Researcher: The target is a PLD phosphodiesterase domain-containing protein from a Candidatus Woesearchaeota archaeon, possibly just one domain of it, and the binder is a 68-residue minibinder.

Target: MIPSCNLCPEDGCIDILQNKISEAENSVYFATYSFTHPKIANELIIKNSSGMKVKGIIEKGSKYSQFQTLKSNGLDVIEDSSKTILHHKFFVIDERIVITGSFNPTRNGDTRNDENFLVLYDEEVAVTYLNYFKSLFG

Starting design: QLVQFPILLKNGKKIEVVAAKGLEPLLEHLKYVMLNFYGKTVDYEIDSSGDVKITIRDANDDDDDDDD

This is the structural model for those sequences.
Amino acid sequence: MIPSCNLCPEDGCIDILQNKISEAENSVYFATYSFTHPKIANELIIKNSSGMKVKGIIEKGSKYSQFQTLKSNGLDVIEDSSKTILHHKFFVIDERIVITGSFNPTRNGDTRNDENFLVLYDEEVAVTYLNYFKSLFG
Amino acid sequence: QLVQFPILLKNGKKIEVVAAKGLEPLLEHLKYVMLNFYGKTVDYEIDSSGDVKITIRDANDDDDDDDD
């Protein structure tokens, strides 16, 4: 069974991303350049509050960034000004699913390619991305 | 308009493609992912109706002892 929706909801692929995060059972790791979308931030906060391991790297610190919201809600997040994240925006869910693409979890007003991504159901690829995440996170 | 479809690989792996905007940049990213993680070459065509045709093959599909 493929749990994907064929219709783009009002927020487009952000709702699909939110649903993938909401289905996480064990862990969420992420690395993004810009993170301003409150729906995705709220979902991560919910998962963290339930005791799930949620860790992230956000490169761009703007006044609209969700970084401070995530940090103040106790998420294990860092800001990293290295340019490496710009090439590999991703979420790793349950160490077996990778969501990657030319997106950032941003509001529609910042829409460039924010509503496109690939979902890779592959534990070996997920380990590769997780190792890369750890090299950046410290 | 949302484009959402699965790609099922012979080894049982699955890739979902999800695009509401920027389908061509996403298909280029798919080419990168397929080559680098799965050793597959991806070619795509977008016709005048906007329909996408995707062809996937092994990067070294001609085997070294192919004598054609």
């Amino acid at each position: 069974m493929i749990p994907s929706c064929n219709l783009c909801p009002e927020d487009g692929c952000i709702d699909i991303l939110q649903n993938k995060i909401s289905e996480a059972e064990n862990s969420v790791y992420f690395a993004t350049y810009s993170f301003t979308h409150p729906k995705i931030a709220n979902e991560l906060i919910i998962k963290n509050s339930s005791g799930m391991k949620v860790k992230g790297i956000i490169e761009k610190g703007s006044k609209y960034s969700q970084f401070q919201t995530l940090k103040s809600n106790g998420l294990d997040v860092i800001e990293d000004s290295s340019k490496t994240i710009l090439h590999h925006k991703f979420f790793v869910i349950d160490e077996r699913i990778v969501i990657t693409g030319s997106f950032n979890p941003t509001r529609n007003g910042d829409t460039r390619n924010d509503e496109n991504f690939l979902v890779l159901y592959d534990e070996e690829v997920a380990v590769t991305y997780l190792n890369y995440f750890k090299s950046l996170f410290g | 308009q949302l484009v959402q479809f699965p790609i099922l690989l012979k080894n049982g792996k699955k890739i979902e493609v999800v695009a509401a905007k920027g389908l061509e940049p996403l298909l280029e990213h798919l080419k990168y992912v397929m080559l680098n993680f799965y050793g597959k070459t991806v070619d795509y065509e977008i016709d005048s109706s906007g329909d996408v045709k995707i062809t996937i093959r092994d990067a070294n599909d001609d085997d070294d002892d192919d004598d054609d």

What is the site like?

Modeller: It centres on the target's strand from E115 to D122, flanked by helix residues such as K20, V125 and Y129. The binder's second strand pairs with that strand through backbone hydrogen bonds, while its first helix covers target L118 and L120. All structures and outcomes here are computed, with no experiment behind them.

Researcher: Each round mutates the incumbent, the best binder so far. Is Y38F bad news for binding?

Modeller: Yes, binding is predicted to worsen. Y38, on the binder's helix, lies against target D122 and V125 and hydrogen-bonds to D122. Phenylalanine keeps the ring but lacks the hydroxyl, and the variant has no reliable pose, which suggests that this hydrogen bond matters. The starting design stays.

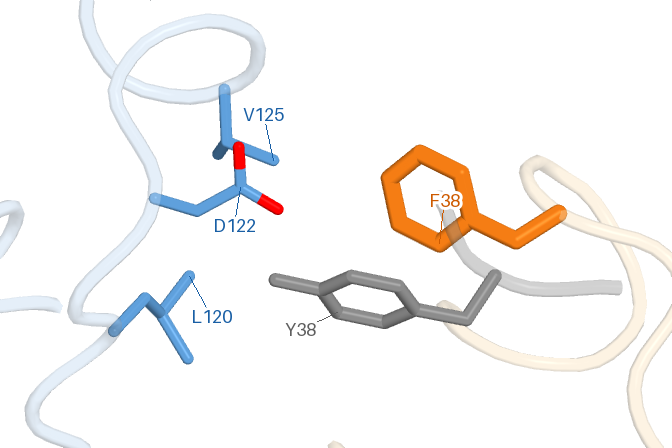
Y38F overlaid on the earlier pose near target L120, D122 and V125, with the old side chain gray, the new one orange and target residues blue. The close-ups each come from a single predicted structure, whose polar contacts are dashed; the description keeps to bonds found in a majority of the models.

Researcher: Does binding get worse or better with K14P, E16A and L30V?

Modeller: Worse, the prediction says, with no trustworthy placement. Binder K14 pairs with the backbone of target Y121, and proline lacks the amide hydrogen used in strand pairing. Alanine cannot make E16's salt bridge to target K20, and valine shortens the helix residue touching target L118. Any of these could be responsible.

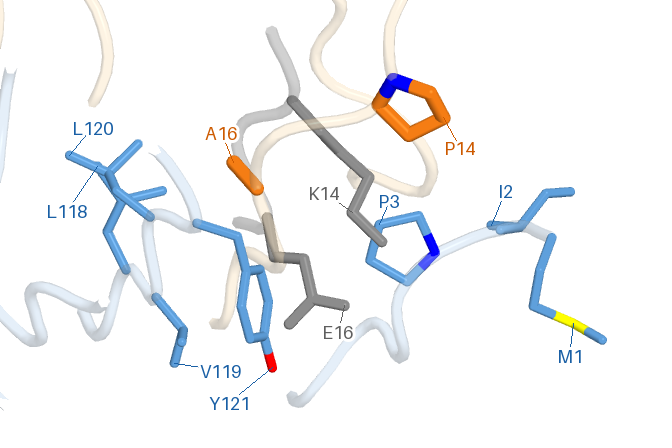
E16A and K14P with target L118, V119, L120 and Y121.

Researcher: Does H29F sacrifice binding strength?

Modeller: No, predicted strength improves. On the binder's helix, H29 touches target G101 and L118. Phenylalanine keeps those contacts and adds H88 and T100, while binder V18 gains target I16. The larger, nonpolar ring probably covers this patch better. H29F becomes the incumbent.

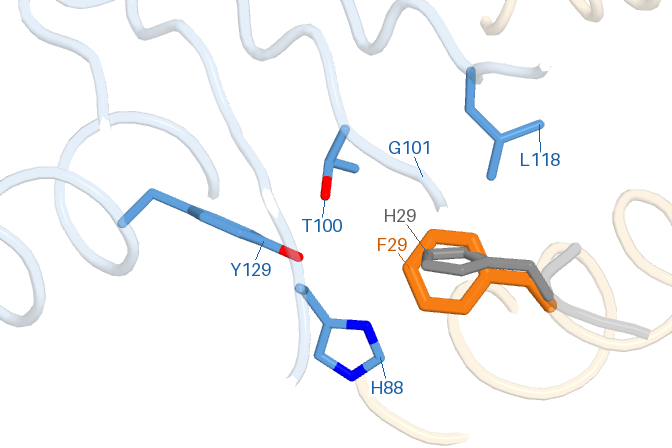
H29F with target H88, T100, G101 and L118.

Researcher: Summarise the consequence of I15A, E16N and F29I.

Modeller: Greatly reduced binding is predicted, and the pose is uncertain. Alanine removes most of the side chain that binder I15 rests on target L118 and L120. Asparagine has no charge to offer target K20, and isoleucine replaces the new ring. Their effects cannot be separated.

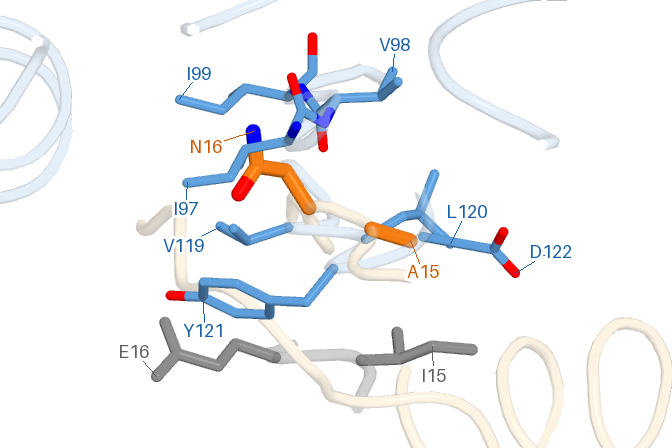
E16N and I15A overlaid on the earlier pose near target V119, L120 and Y121.

Researcher: Is P25Q bad news?

Modeller: Yes, predicted binding falls sharply and no dependable pose emerges. P25, early in the binder's helix, has no consistent contact with the target, so contacts don't explain this. Proline's rigidity may help position the helix in this particular incumbent, which stays.

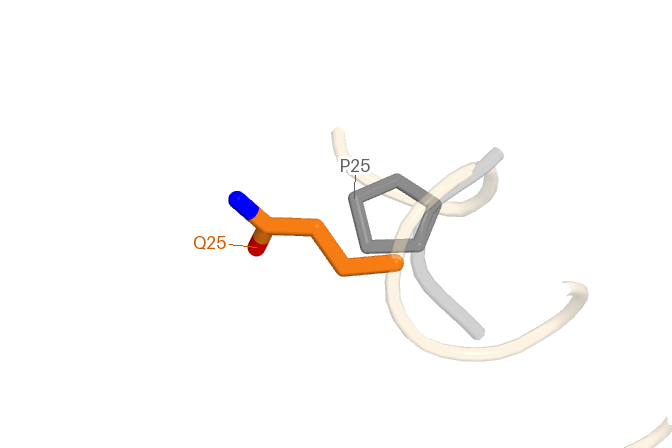
P25Q overlaid on the earlier pose, with no target residue close enough to draw.

Researcher: Worse or better with L2A, K14E and F29M?

Modeller: Much worse in the prediction, with no convincing complex. Alanine trims the binder loop residue touching target C13. K14E reverses a charge beside target Y121, and methionine puts a flexible chain where the ring meets target H88 and T100. No single cause stands out.

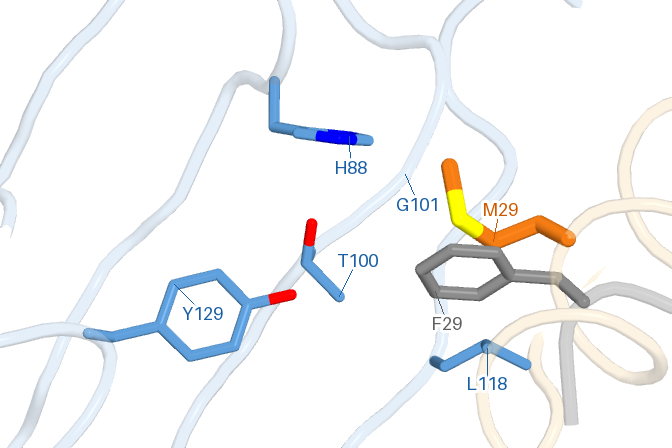
F29M with target H88, T100, G101 and L118.

Researcher: Do L2Y, E16L and F29Y sacrifice strength?

Modeller: Yes, a great deal of predicted strength goes, along with any clear pose. Tyrosines add bulk by target C13 and a hydroxyl near target L118. Leucine can form neither E16's salt bridge to target K20 nor its hydrogen bond to Y121, a plausible but unisolated cause.

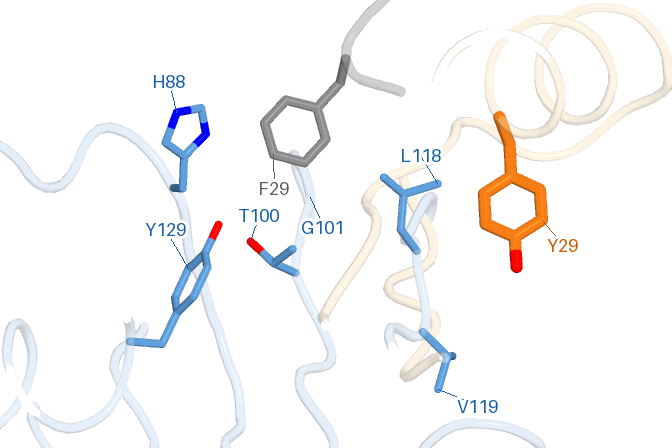
F29Y overlaid on the earlier pose near target H88, T100, G101 and L118.

Researcher: Summarise the consequence of Q1V, Q4L and D51L.

Modeller: Much weaker predicted binding, without a settled pose. In this incumbent, Q1 only grazes target L7, Q4 grazes target I16, and D51, on the fourth strand, has no lasting contact. All become hydrophobic, but such sparse contacts leave the drop unexplained.

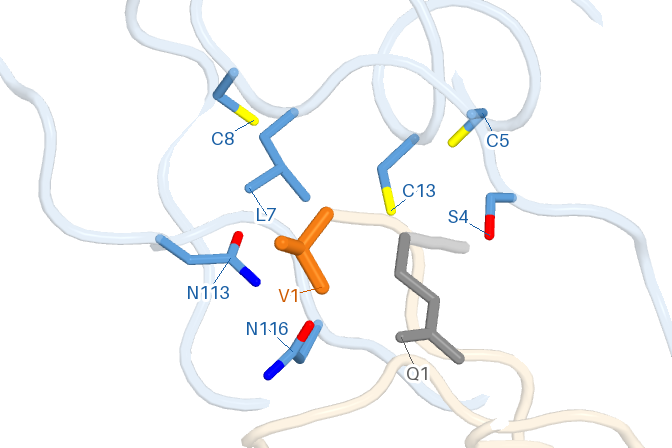
Q1V overlaid on the earlier pose near target L7, C8 and C13.

Researcher: Are Q4W, A20T and F29S bad news?

Modeller: Yes, binding is predicted to be far poorer, and the binder cannot be placed reliably. Tryptophan adds bulk near target I16, and threonine adds a branch where A20's backbone bonds to target N116. Serine removes the ring from target L118. Each could contribute.

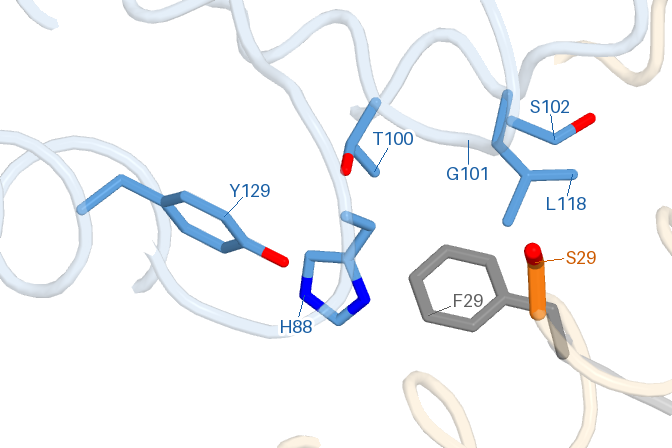
F29S with target H88, T100, G101 and L118.

Researcher: Worse or better with P25Q, L26A and F29N?

Modeller: Far better, according to the prediction, and this becomes the incumbent. On the binder's helix, Q25 now touches target D114. A26 keeps target N116 but gives up F117 and L118, and N29 retains only L118. Meanwhile binder A20 and K21 form backbone hydrogen bonds with target E115, and A20 loses its bond to N116.

Smaller helix side chains may let the binder settle so that the strand pairing extends. P25Q alone is unfavourable alongside L26 and F29, so its effect appears to depend on its neighbours, and the credit belongs to the combination.

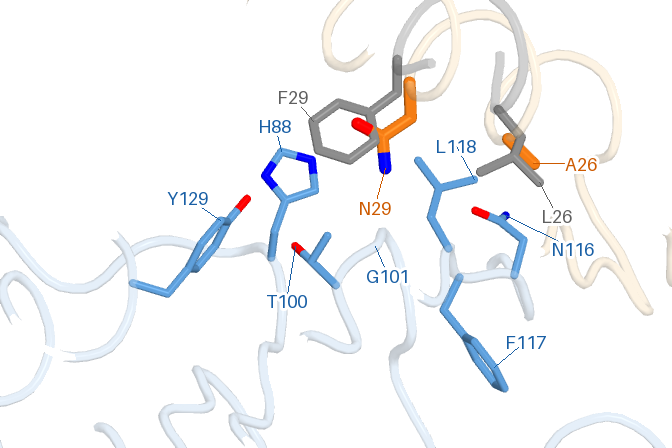
F29N and L26A with target N116, F117 and L118.

Researcher: Do F5L, I15R and V18I sacrifice strength?

Modeller: Yes, predicted strength drops steeply and the pose becomes unreliable. Binder F5 has no regular target contact. Arginine puts a charge where I15 meets hydrophobic target L120, and isoleucine enlarges V18 against target C13 and F117. The charge is a reasonable suspect, though it is not tested alone.

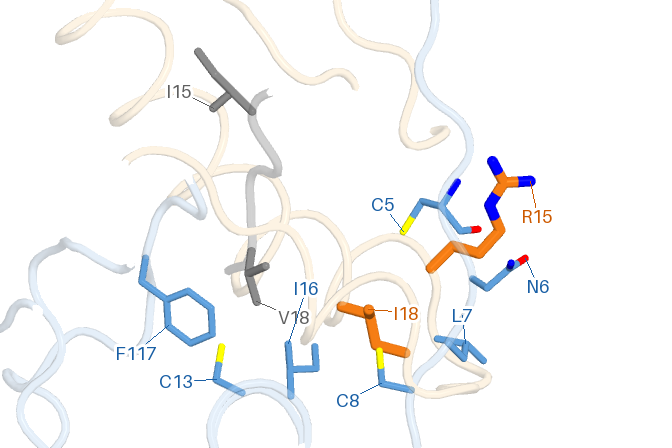
V18I and I15R overlaid on the earlier pose near target C13, I16 and F117.

Researcher: Summarise the consequence of L2Y, K13V and K14F.

Modeller: Reduced binding is predicted, so the incumbent holds. Binder Y2 keeps target G12 but trades I16 for C13. F14 preserves the backbone bond and packing with target Y121. V13 loses lysine's salt bridge to target D122 and only brushes that region, which may account for the decline.

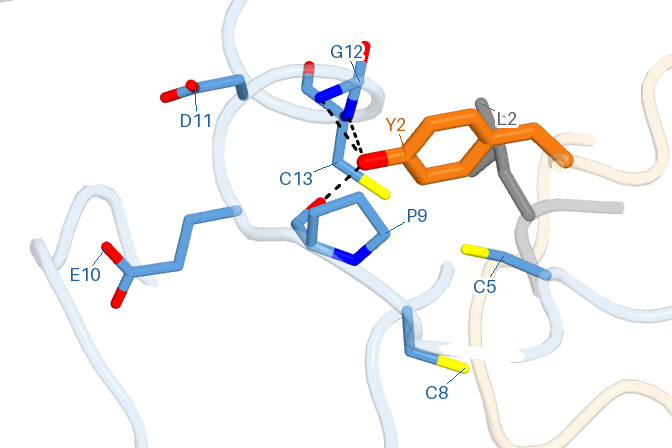
L2Y with target G12 and C13.

Researcher: Are E16D, L30F and I54Q bad news?

Modeller: Yes, the modelled binding is much worse. Binder D16 keeps its bonds to target V119 and Y121 but loses the salt bridge to K20, presumably because aspartate is shorter. F30 still touches target L118. Position 54 has no stable target contact either way, though glutamine could disturb the binder's own fold. The blame may be shared.

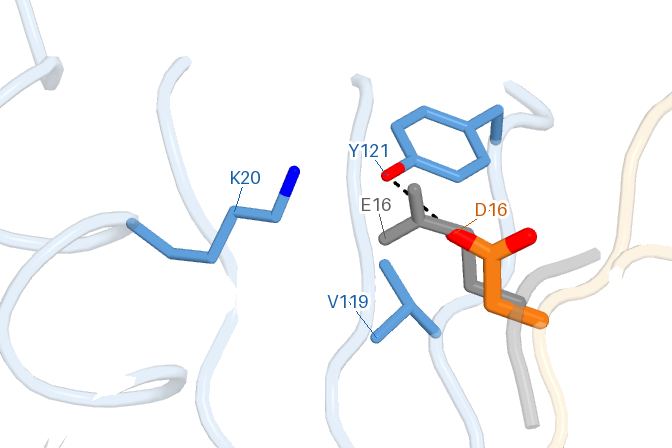
E16D with target K20, V119 and Y121.

Researcher: Worse or better with K13G, I15V and A26I?

Modeller: Much worse, most likely, with no credible pose predicted. Glycine removes the salt bridge to target D122 and may loosen the binder's strand. Valine offers target L120 less surface, and isoleucine returns bulk beside target N116, possibly undoing the helix's new fit.

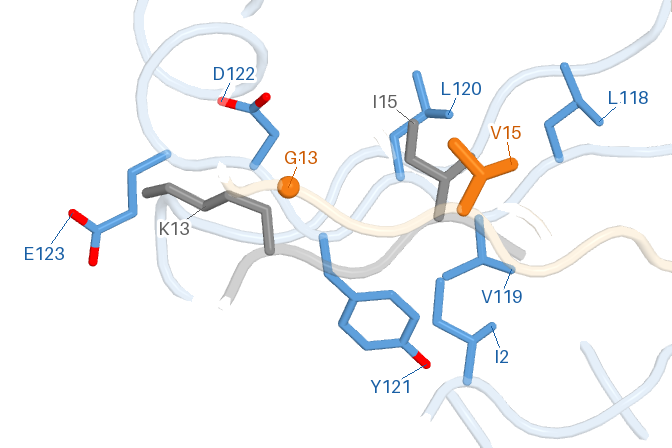
I15V and K13G with target L120, Y121 and D122.

Researcher: Does K14P alone sacrifice strength?

Modeller: Yes, the predicted loss is large, and the placement is doubtful. Binder K14 touches target Y121 and pairs with its backbone. Phenylalanine preserves that pairing, whereas proline cannot donate a backbone hydrogen bond and fits poorly within strands. The damage therefore probably lies in the backbone.

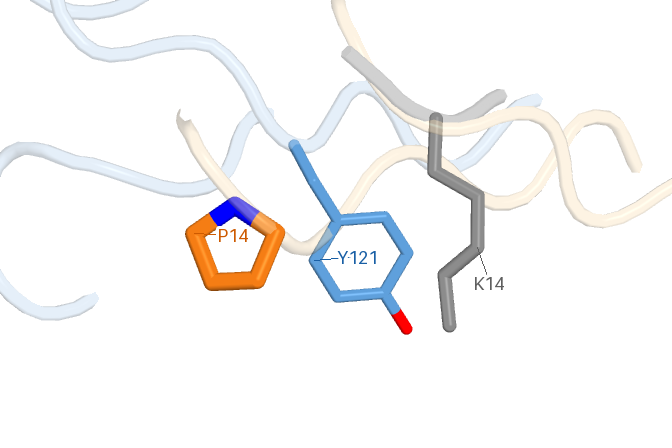
K14P overlaid on the earlier pose beside target Y121.

Researcher: Summarise the consequence of D64E.

Modeller: Essentially unaltered binding is predicted. This position is in the binder's acidic tail, and neither side chain holds a contact with the target. The charge is also conserved. The incumbent stays.

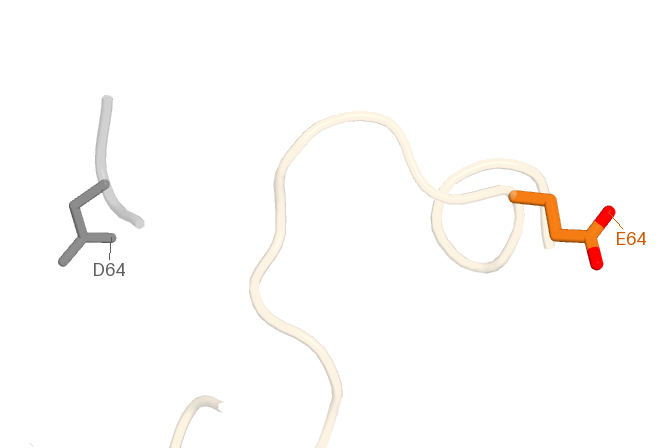
D64E with the old binder overlaid on the new pose and no target residue close enough to draw.

Researcher: Are E16K, A20E and Y38M bad news?

Modeller: Yes, predicted binding suffers badly, leaving no well-defined pose. Lysine would face target K20 with a like charge. Glutamate brings an acid to where binder A20 pairs with target E115, itself acidic. Methionine cannot replace Y38's hydrogen bond to target D122. All are plausible liabilities.

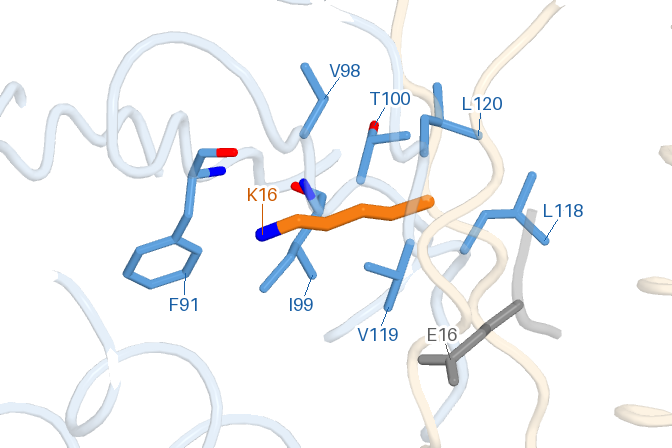
E16K overlaid on the earlier pose near target L118, V119 and L120.

Researcher: Worse or better with D67F?

Modeller: Most likely neither, as predicted binding is about the same. Swapping an acid for an aromatic ring is a large chemical change, but this tail position makes no sustained target contact before or after. It is not carried forward.

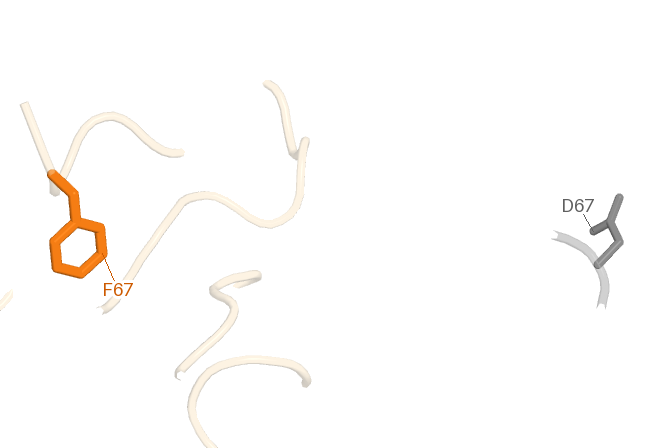
D67F with the old binder overlaid on the new pose and no target residue close enough to draw.

Researcher: Which design is best overall?

Modeller: The one with P25Q, L26A and N29, reached through H29F and then F29N. It is predicted to bind far better than the start, with a confident interface.

Final design: QLVQFPILLKNGKKIEVVAAKGLEQALENLKYVMLNFYGKTVDYEIDSSGDVKITIRDANDDDDDDDD

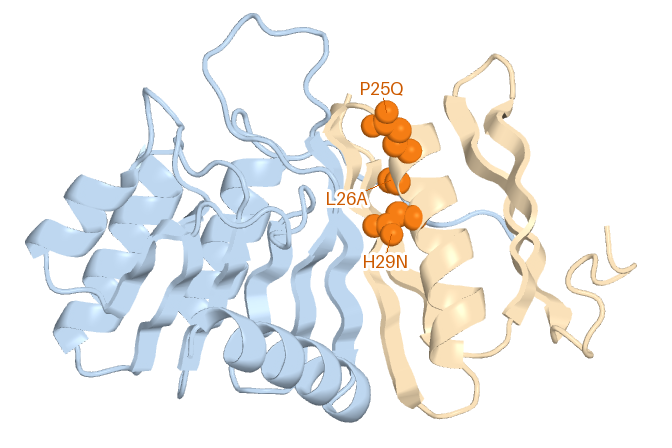
The final complex, with the target pale blue, the binder pale orange and side chains that differ from the start as orange spheres.

Researcher: What does this target want from a binder?

Modeller: The predictions favor an unbroken strand pairing, with binder positions 14, 16, 18, 20 and 21 bonding to the target backbone from Y121 to E115. They favor hydrophobic I15, V17, V18, L30, V33 and F37 over target F117, L118, L120, V125 and Y129. Around these sit glutamate at 16 for target K20, and lysine at 13 and tyrosine at 38 for target D122. On the helix, they favor Q25, a small A26 and a compact, polar N29 as a set.

They argue against proline at 14, losing the hydroxyl at 38, and introducing Q25 alone beside L26 and F29. Shortening, neutralising or reversing E16 also looks unwise, as does shrinking or charging I15, although that evidence comes from combined mutations. The tail substitutions tried make little predicted difference.